Reading a minibinder interface on TsaE

The target is TsaE from a Planctomycetaceae bacterium, a protein that helps make the tRNA modification threonylcarbamoyladenosine. The site of interest consists mostly of loops, bordered by helices and strands, and the binder is a helical miniprotein of 66 residues. Every structure and binding verdict here comes from computation rather than measurement.

Target sequence: MPTLPSLHYMDMNTNSLTTTLHATSEADTDFIAHRFVECIPNSTTIALTGTLGAGKTRFVQGVAVALGGNASSITSPTFVICNQYPLSQNVFHLDAYRIKDEDEFLELGVDEMYLSDGYTFIEWAEKFERCLPREYIGLTIEIDSETGRTFIFSGTNKYASVLEALTAACPHLAG

Starting binder sequence: MSLAEFLEKLIEKLEKGLSDEEEEEMEEELEERFGSGFDPYDFEHMLGNPDEFKKELRKVIKRLRK

Structure prediction before any mutation:
Amino acid sequence: MPTLPSLHYMDMNTNSLTTTLHATSEADTDFIAHRFVECIPNSTTIALTGTLGAGKTRFVQGVAVALGGNASSITSPTFVICNQYPLSQNVFHLDAYRIKDEDEFLELGVDEMYLSDGYTFIEWAEKFERCLPREYIGLTIEIDSETGRTFIFSGTNKYASVLEALTAACPHLAG
Amino acid sequence: MSLAEFLEKLIEKLEKGLSDEEEEEMEEELEERFGSGFDPYDFEHMLGNPDEFKKELRKVIKRLRK
Repeated sequence: MPTLPSLHYMDMNTNSLTTTLHATSEADTDFIAHRFVECIPNSTTIALTGTLGAGKTRFVQGVAVALGGNASSITSPTFVICNQYPLSQNVFHLDAYRIKDEDEFLELGVDEMYLSDGYTFIEWAEKFERCLPREYIGLTIEIDSETGRTFIFSGTNKYASVLEALTAACPHLAG
Repeated sequence: MSLAEFLEKLIEKLEKGLSDEEEEEMEEELEERFGSGFDPYDFEHMLGNPDEFKKELRKVIKRLRK
């Protein structure tokens, strides 16, 4: 434990980094998902945000395909609460919207998911922020047009080099 | 109908309430409009939390009209 209760504690919320990628098609979304998987460490949690039609499940499908999965078997977890896809790396996709409290959320086994060799996507993650890992990637997907989507990735210190690598891997989509 | 006009009508329907038939029709329209970007469970979230979704949809409409 650091004994210096100083600048380090005050810096934890000010070292967020953000990268923005612009997709104009589903092929661009698939490309971003593939590059994302190549850039992130094996044990990564993603807080996933986007309104109806933004493409949250499509992005998770892209991740699953990058890991050797079948896109047609990937569905939203809203009624199921948590889907697990056993791929070359496990993919967990949770929706916290209907979970009553922190005890119920933790009973899903999220701590084991966070420590696993896999990727944990959580919708409505802000509802149980104290139950999230200390560091995670935020992804917001916004609708720009009929086919256009903006992917906004954010992360803290640990993920700074990850987000820089992602931007470099998608130079034609950066902006 | 533009996506912005579509979303404006969706907001209006959320404010007035949808019959079961209107919900089914709207779900079909959303599937047609968004294709692979549409998840029927997002529609159920919208119906269960209309104030938050209307807020988000208004942001989208503002972007589309720029």

At the outset, binder residues Leu30, Phe34, Phe43 and Phe53 gather around target Leu52. The binder's third helix lies against target Thr78, Tyr97 and their neighbours, and its fourth reaches target Glu142 and Ile143. Each step makes one or more swaps in the working design, meaning the best binder so far, and is judged against it.

Step 1 is p.Gly37Tyr, in a binder loop where glycine only grazes target Gly53, Ala54 and Gly55. The swap is predicted to make the binder bind far better, and it is carried forward. The tyrosine settles among target Glu26, Thr29, Gly55, Arg58, Thr147 and Arg149, with hydrogen bonds to Thr29 and the Ser25 backbone. It probably fills a vacant pocket, burying its ring while satisfying its hydroxyl.

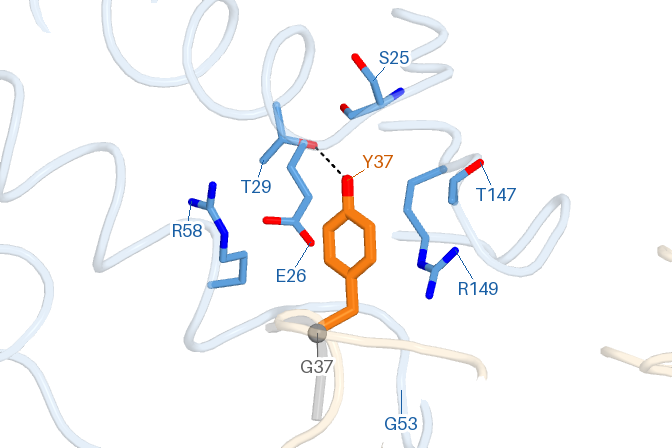
The p.Gly37Tyr swap, with the old residue gray, the new one orange and target residues, including Ser25, Thr29 and Arg58, blue. Throughout, dashed lines are the polar contacts of just the one model drawn; the text counts only contacts that most of the models share.

Step 2 is p.His45Tyr, in the third helix. The histidine rests on target Thr78 and Tyr97, hydrogen bonding to Asp95 and, through its own backbone, to Tyr97. Set against the working design, the variant's predicted binding is judged worse. Tyrosine keeps the packing but neither bond, and binder Tyr41 and Phe53 lose target Thr78 and Trp124, respectively. The larger rigid ring may be crowding its neighbours.

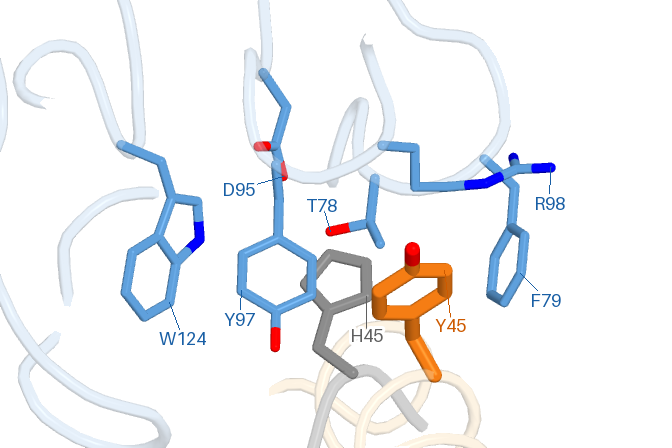
The p.His45Tyr swap beside target Thr78, Asp95 and Tyr97.

Step 3 pairs p.Leu7Tyr with p.Phe53Leu. Binder Leu7, in the first helix, has no lasting target contact, while Phe53, in the fourth, touches target Leu52 and Trp124. Per the model, binding moves downward. Tyr7 bonds to the backbone of target Leu52, but Leu53 no longer reaches Trp124. Lost aromatic packing is a plausible cost, though the swaps cannot be judged separately.

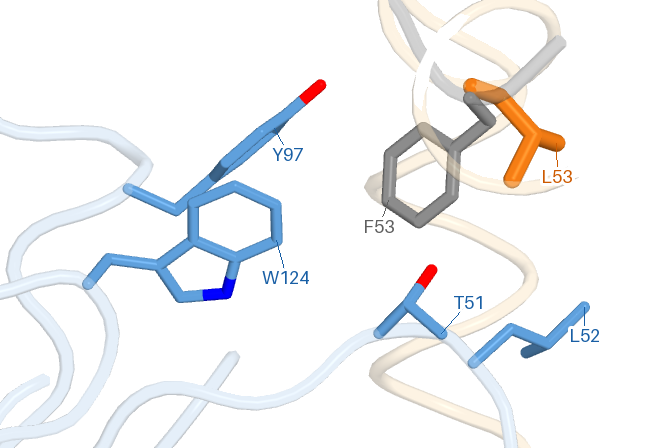
The p.Phe53Leu swap with target Leu52, Tyr97 and Trp124.

Step 4 combines p.Leu30Lys and p.Phe34Ala in the second helix. Leu30 leans on target Leu52, and Phe34 on target Gly53, Ile143 and Glu146. The pair is worth a look because it greatly impairs predicted binding. Neither new residue holds a contact with the target, and the binder shifts position. Together the swaps probably dismantle a hydrophobic patch that seats this helix.

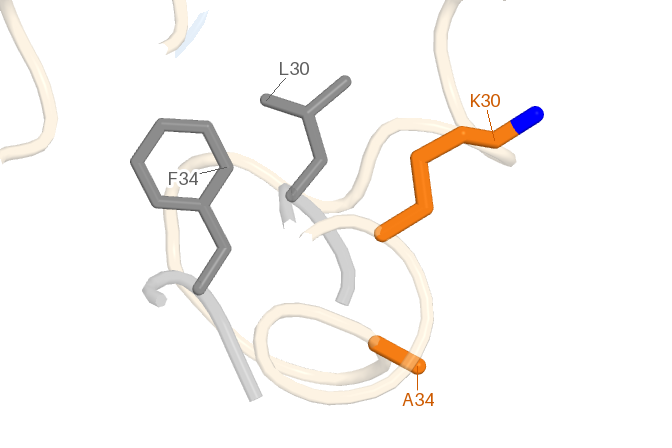
The p.Phe34Ala and p.Leu30Lys swaps, with the old binder overlaid on the new pose and no target residue near enough to draw.

Step 5 brings p.Arg33Pro and p.Tyr41Asn. Arg33 forms a salt bridge with target Glu146, and Tyr41 covers target Ser76, Thr78 and Phe79. With these swaps, the binder is expected to grip the target less well. Pro33 loses the bridge, while Asn41 hydrogen bonds to Ser76 and Thr78 but gives up Phe79. Either loss could matter, as could strain from proline in the second helix.

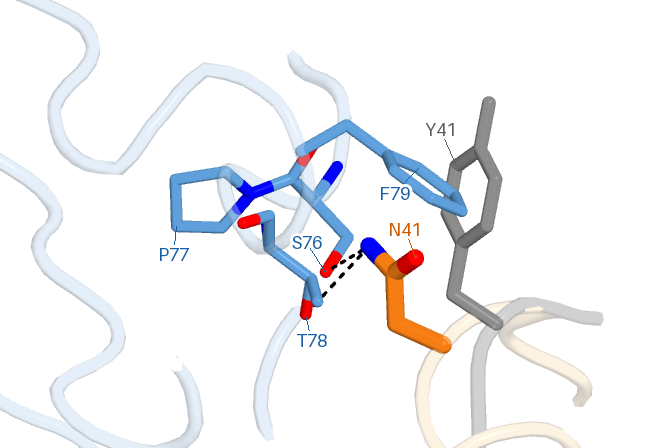
The p.Tyr41Asn swap near target Ser76, Pro77, Thr78 and Phe79.

Step 6 is p.His45Met, returning to the histidine that meets target Thr78, Asp95 and Tyr97. Predicted affinity after the swap is about unchanged, so histidine stays. Methionine forgoes the hydrogen bonds but lies against target Thr78, Tyr97 and Trp124. Flexible nonpolar packing can apparently stand in for those bonds, which suggests that tyrosine's difficulty here is one of shape.

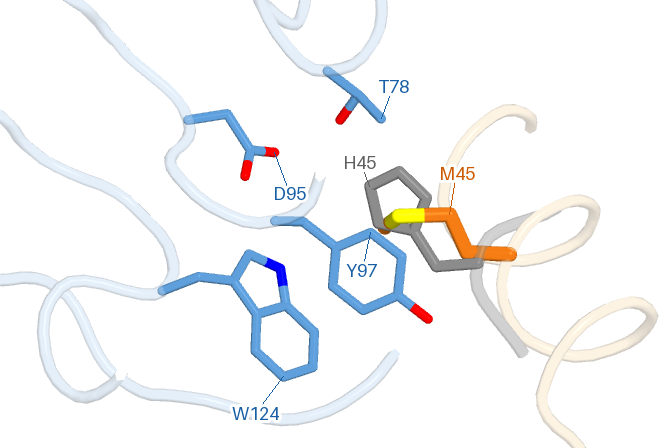
The p.His45Met swap among target Thr78, Asp95, Tyr97 and Trp124.

Step 7 is p.Asp42Val, in the third helix. The aspartate touches target Leu52 and forms a salt bridge with Lys56, close to the similarly charged Glu123. The prediction marks this variant as binding far worse. Valine retains only Leu52, and binder Tyr37 and His45 shed some contacts too. A likely reading is that this short, branched residue, a modest helix former, removes the bridge and offers nothing in exchange.

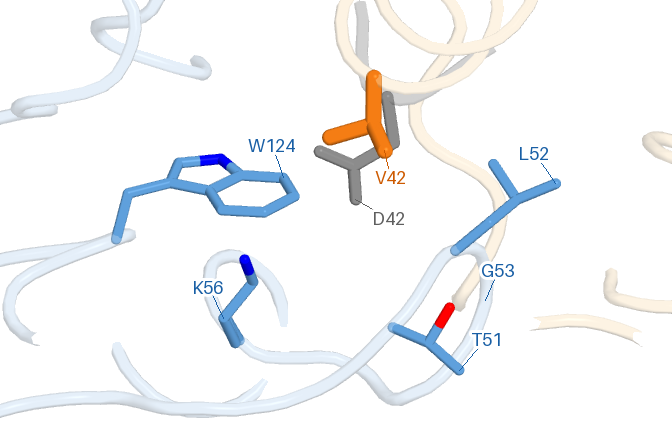
The p.Asp42Val swap with target Leu52, Lys56 and Trp124.

Step 8 joins p.Asp39Glu to p.Leu64Val. Asp39, in the binder loop, hydrogen bonds to target Ser76 near Glu123, and Leu64, in the fourth helix, touches target Asp144. Compared with the working design, modelled binding is judged far worse. Glu39 turns to target Thr57, still near Glu123, and Val64 moves to target Glu146. Binder Ser36 and Tyr37 lose their bonds to target Arg58 and Ser25, respectively. The loop may be disturbed, but the contacts do not clearly explain so large a drop.

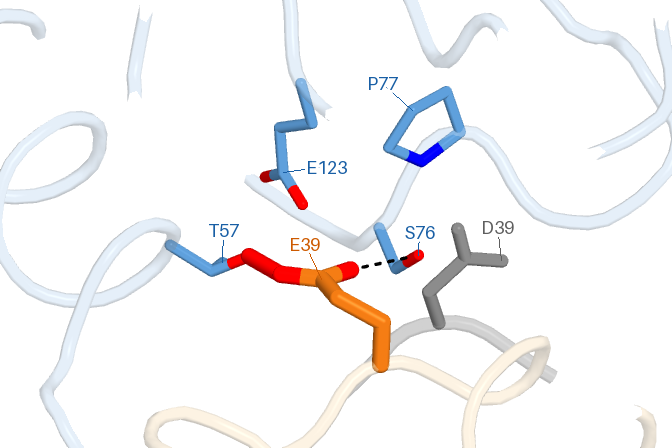
The p.Asp39Glu swap near target Thr57, Ser76 and Glu123, with the old binder overlaid on the new pose.

Step 9 makes p.Ser36Gly and p.Gly48Glu. Ser36, in the loop, hydrogen bonds to target Glu26 and Arg58, while Gly48, in the third helix, scarcely reaches target Tyr97. Per the model, binding moves upward, and both swaps join Tyr37 in the working design. Gly36 keeps only its backbone bond to Glu26, Glu48 forms a salt bridge with target Arg98, and binder Asp42 gains a bond to target Trp124. The new charge pair is an appealing explanation, but glycine's backbone freedom could also contribute.

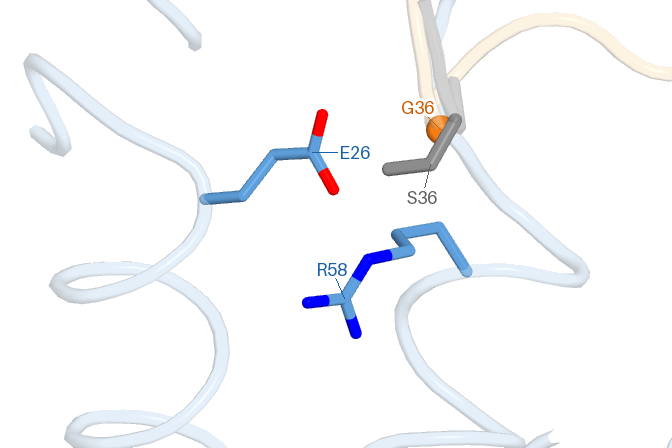
The p.Ser36Gly swap beside target Glu26 and Arg58.

Step 10 is p.Asp42Met, replacing an aspartate that now engages target Leu52, Lys56 and Trp124. It deserves attention because it hardly moves predicted binding, and aspartate is retained. Methionine spreads over target Leu52, Thr78, Tyr97 and Trp124 and brings no charge near Glu123. Unlike valine, it seems long enough to repay the lost salt bridge with packing.

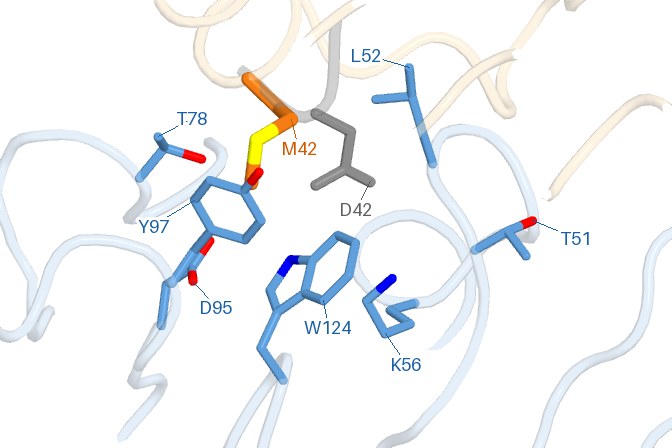
The p.Asp42Met swap among target Leu52, Lys56, Thr78, Tyr97 and Trp124.

Step 11 turns acids into amides with p.Asp39Asn and p.Glu52Gln. Asp39 now bonds to target Thr57 near Glu123, and binder Glu52, in the fourth helix, just brushes target Tyr97. With these swaps, the modelled grip is about the same, and neither is kept. Asn39 bonds to target Ser76 instead, while Gln52 stays peripheral. Any relief of charge repulsion appears small or offset elsewhere.

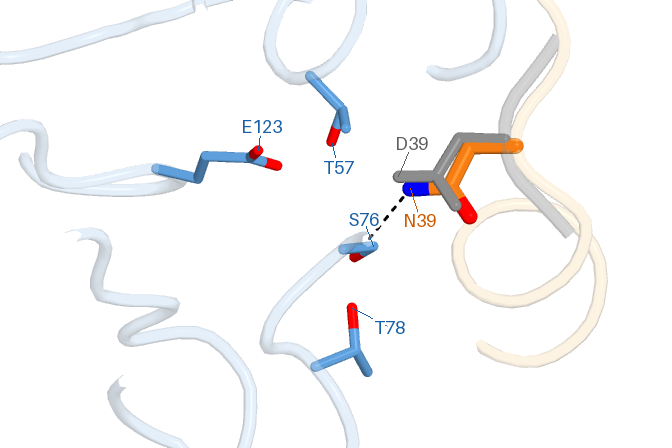
The p.Asp39Asn swap with target Thr57, Ser76 and Glu123.

Step 12 is p.Leu30Tyr with p.Phe34Trp. Leu30 sits against target Leu52, and Phe34 against target Gly53 and Ile143. Computed affinity afterwards is sharply reduced. Trp34 keeps the same partners, but Tyr30 only skims the target, and binder Arg33 loses its bridge to target Glu146. This patch may lack room for the combined bulk.

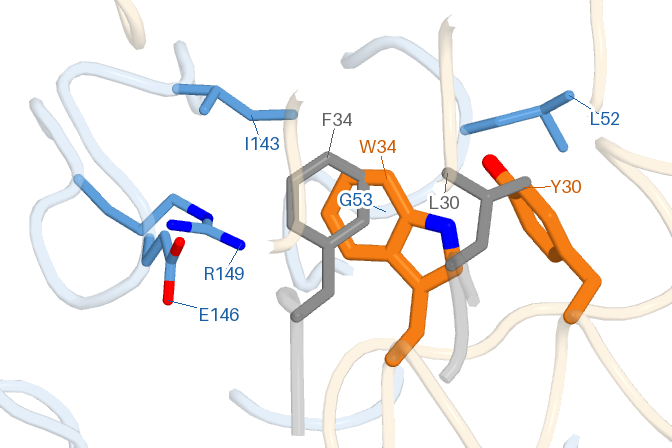
The p.Phe34Trp and p.Leu30Tyr swaps near target Leu52, Gly53, Ile143 and Glu146.

Step 13 is p.Tyr37Gly, at the loop residue that bonds to target Ser25 and Thr29 and lies against Arg58 and Arg149. The swap is predicted to make the binder bind far worse. Glycine makes only glancing contact with target Glu26 and Gly53 through Gly55. This mirrors step 1 and supports the idea that filling the pocket matters, even with Gly36 and Glu48 in the binder.

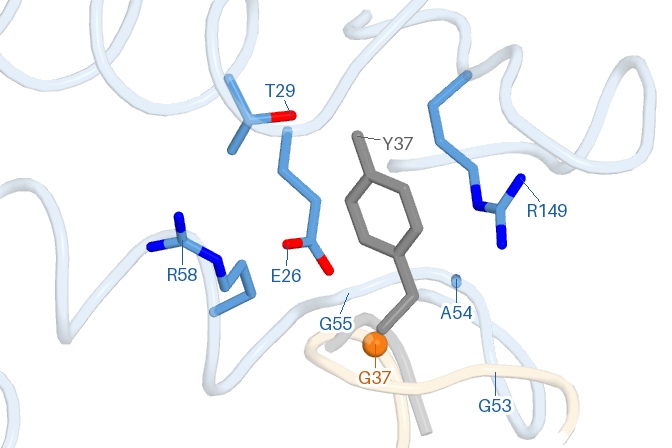
The p.Tyr37Gly swap with target Glu26, Thr29, Gly55, Arg58 and Arg149.

Step 14 is p.Phe34Gly, at the ring resting on target Gly53 and Ile143. Weighed against the working design, the variant's computed binding is far worse. Gly34 has no stable contact, the binder shifts, and its Leu30 leaves target Leu52. This lone swap implicates position 34 directly, probably through both lost packing and a floppier helix.

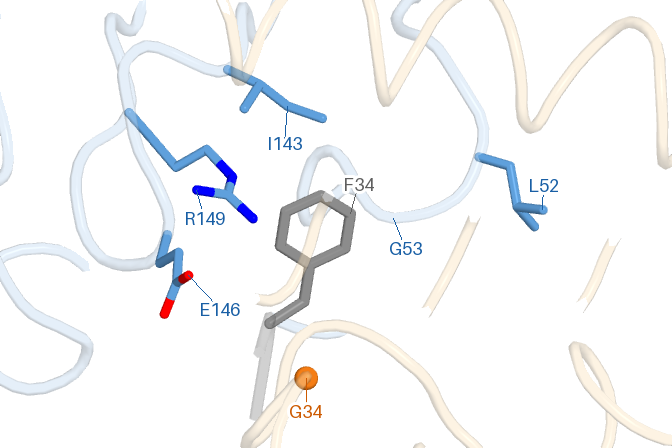
The p.Phe34Gly swap near target Leu52, Gly53 and Ile143.

Step 15 couples p.Phe34Leu with p.His45Arg. Phe34 touches target Gly53 and Ile143, and His45 meets target Thr78, Asp95, Tyr97 and Trp124. In the model, binding moves downward. Leu34 hardly reaches the target. Arg45 keeps the packing and gains a salt bridge to Asp95, but sits near the positive charge of target Lys56. The missing ring at position 34, that repulsion, or both may outweigh the bridge.

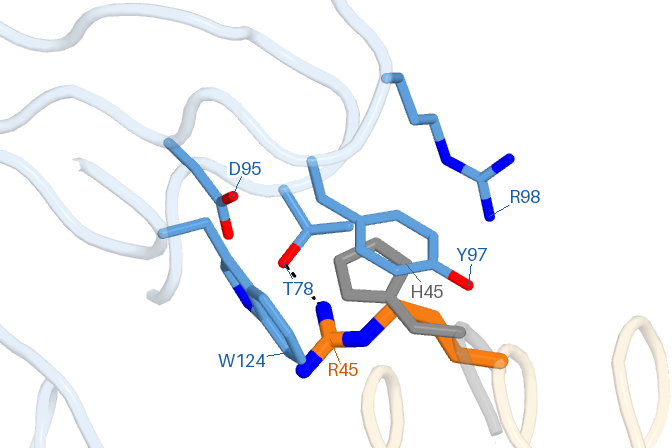
The p.His45Arg swap among target Thr78, Asp95, Tyr97 and Trp124.

Step 16 makes p.Tyr37Gly and p.Asp42Glu. Tyr37 occupies the pocket by target Thr29 and Arg58, and Asp42 engages target Leu52, Lys56 and Trp124. The pair is instructive because it severely impairs predicted binding. Gly37 leaves the pocket empty, while Glu42 keeps Leu52 and the Lys56 bridge but not the Trp124 bond. Removing the tyrosine alone already causes a large drop, so little can be concluded about the glutamate.

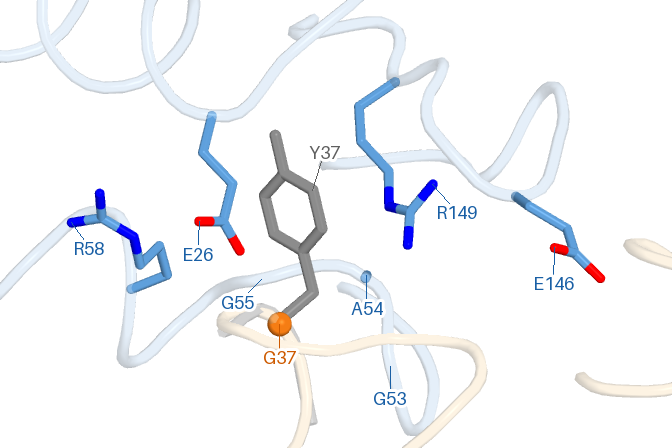
The p.Tyr37Gly swap beside target Glu26, Gly55, Arg58 and Arg149.

The best design overall is the one from step 9, carrying p.Ser36Gly, p.Gly37Tyr and p.Gly48Glu. It is predicted to bind far better than the start, and its interface is modelled with confidence.

Final binder sequence: MSLAEFLEKLIEKLEKGLSDEEEEEMEEELEERFGGYFDPYDFEHMLENPDEFKKELRKVIKRLRK

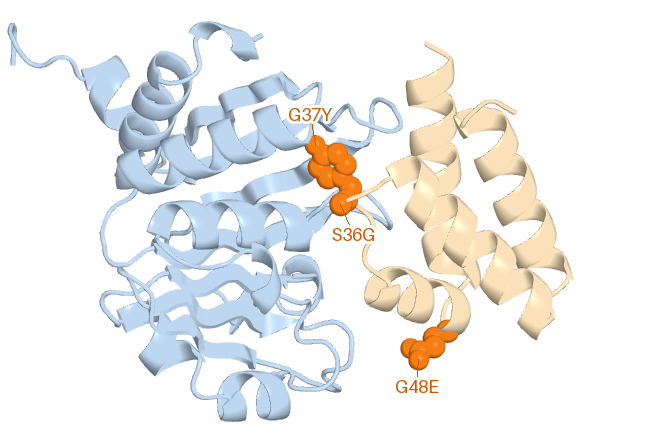
The whole final complex, with the target pale blue, the binder pale orange and side chains that differ from the start as orange spheres.

Against this target, the predictions most clearly favor tyrosine at binder position 37, in the pocket by target Thr29 and Arg58, and phenylalanine at 34, over target Gly53 and Ile143. They also favor keeping binder Leu30 and Phe53 around target Leu52, binder Arg33 opposite target Glu146, and binder Tyr41 on target Phe79, although that evidence comes from paired swaps. Binder Gly36 and Glu48, the latter facing target Arg98, are favored as a pair. Positions 42 and 45 accept either their polar residues, aspartate and histidine, or a flexible methionine, each tried separately.

The predictions disfavor emptying position 34 or 37, and placing valine at 42 or tyrosine at 45. They also disfavor enlarging 30 and 34 together, and combining glutamate at 39 with valine at 64. In these models, a new hydrogen bond or salt bridge seldom makes up for losing a well-fitted aromatic ring.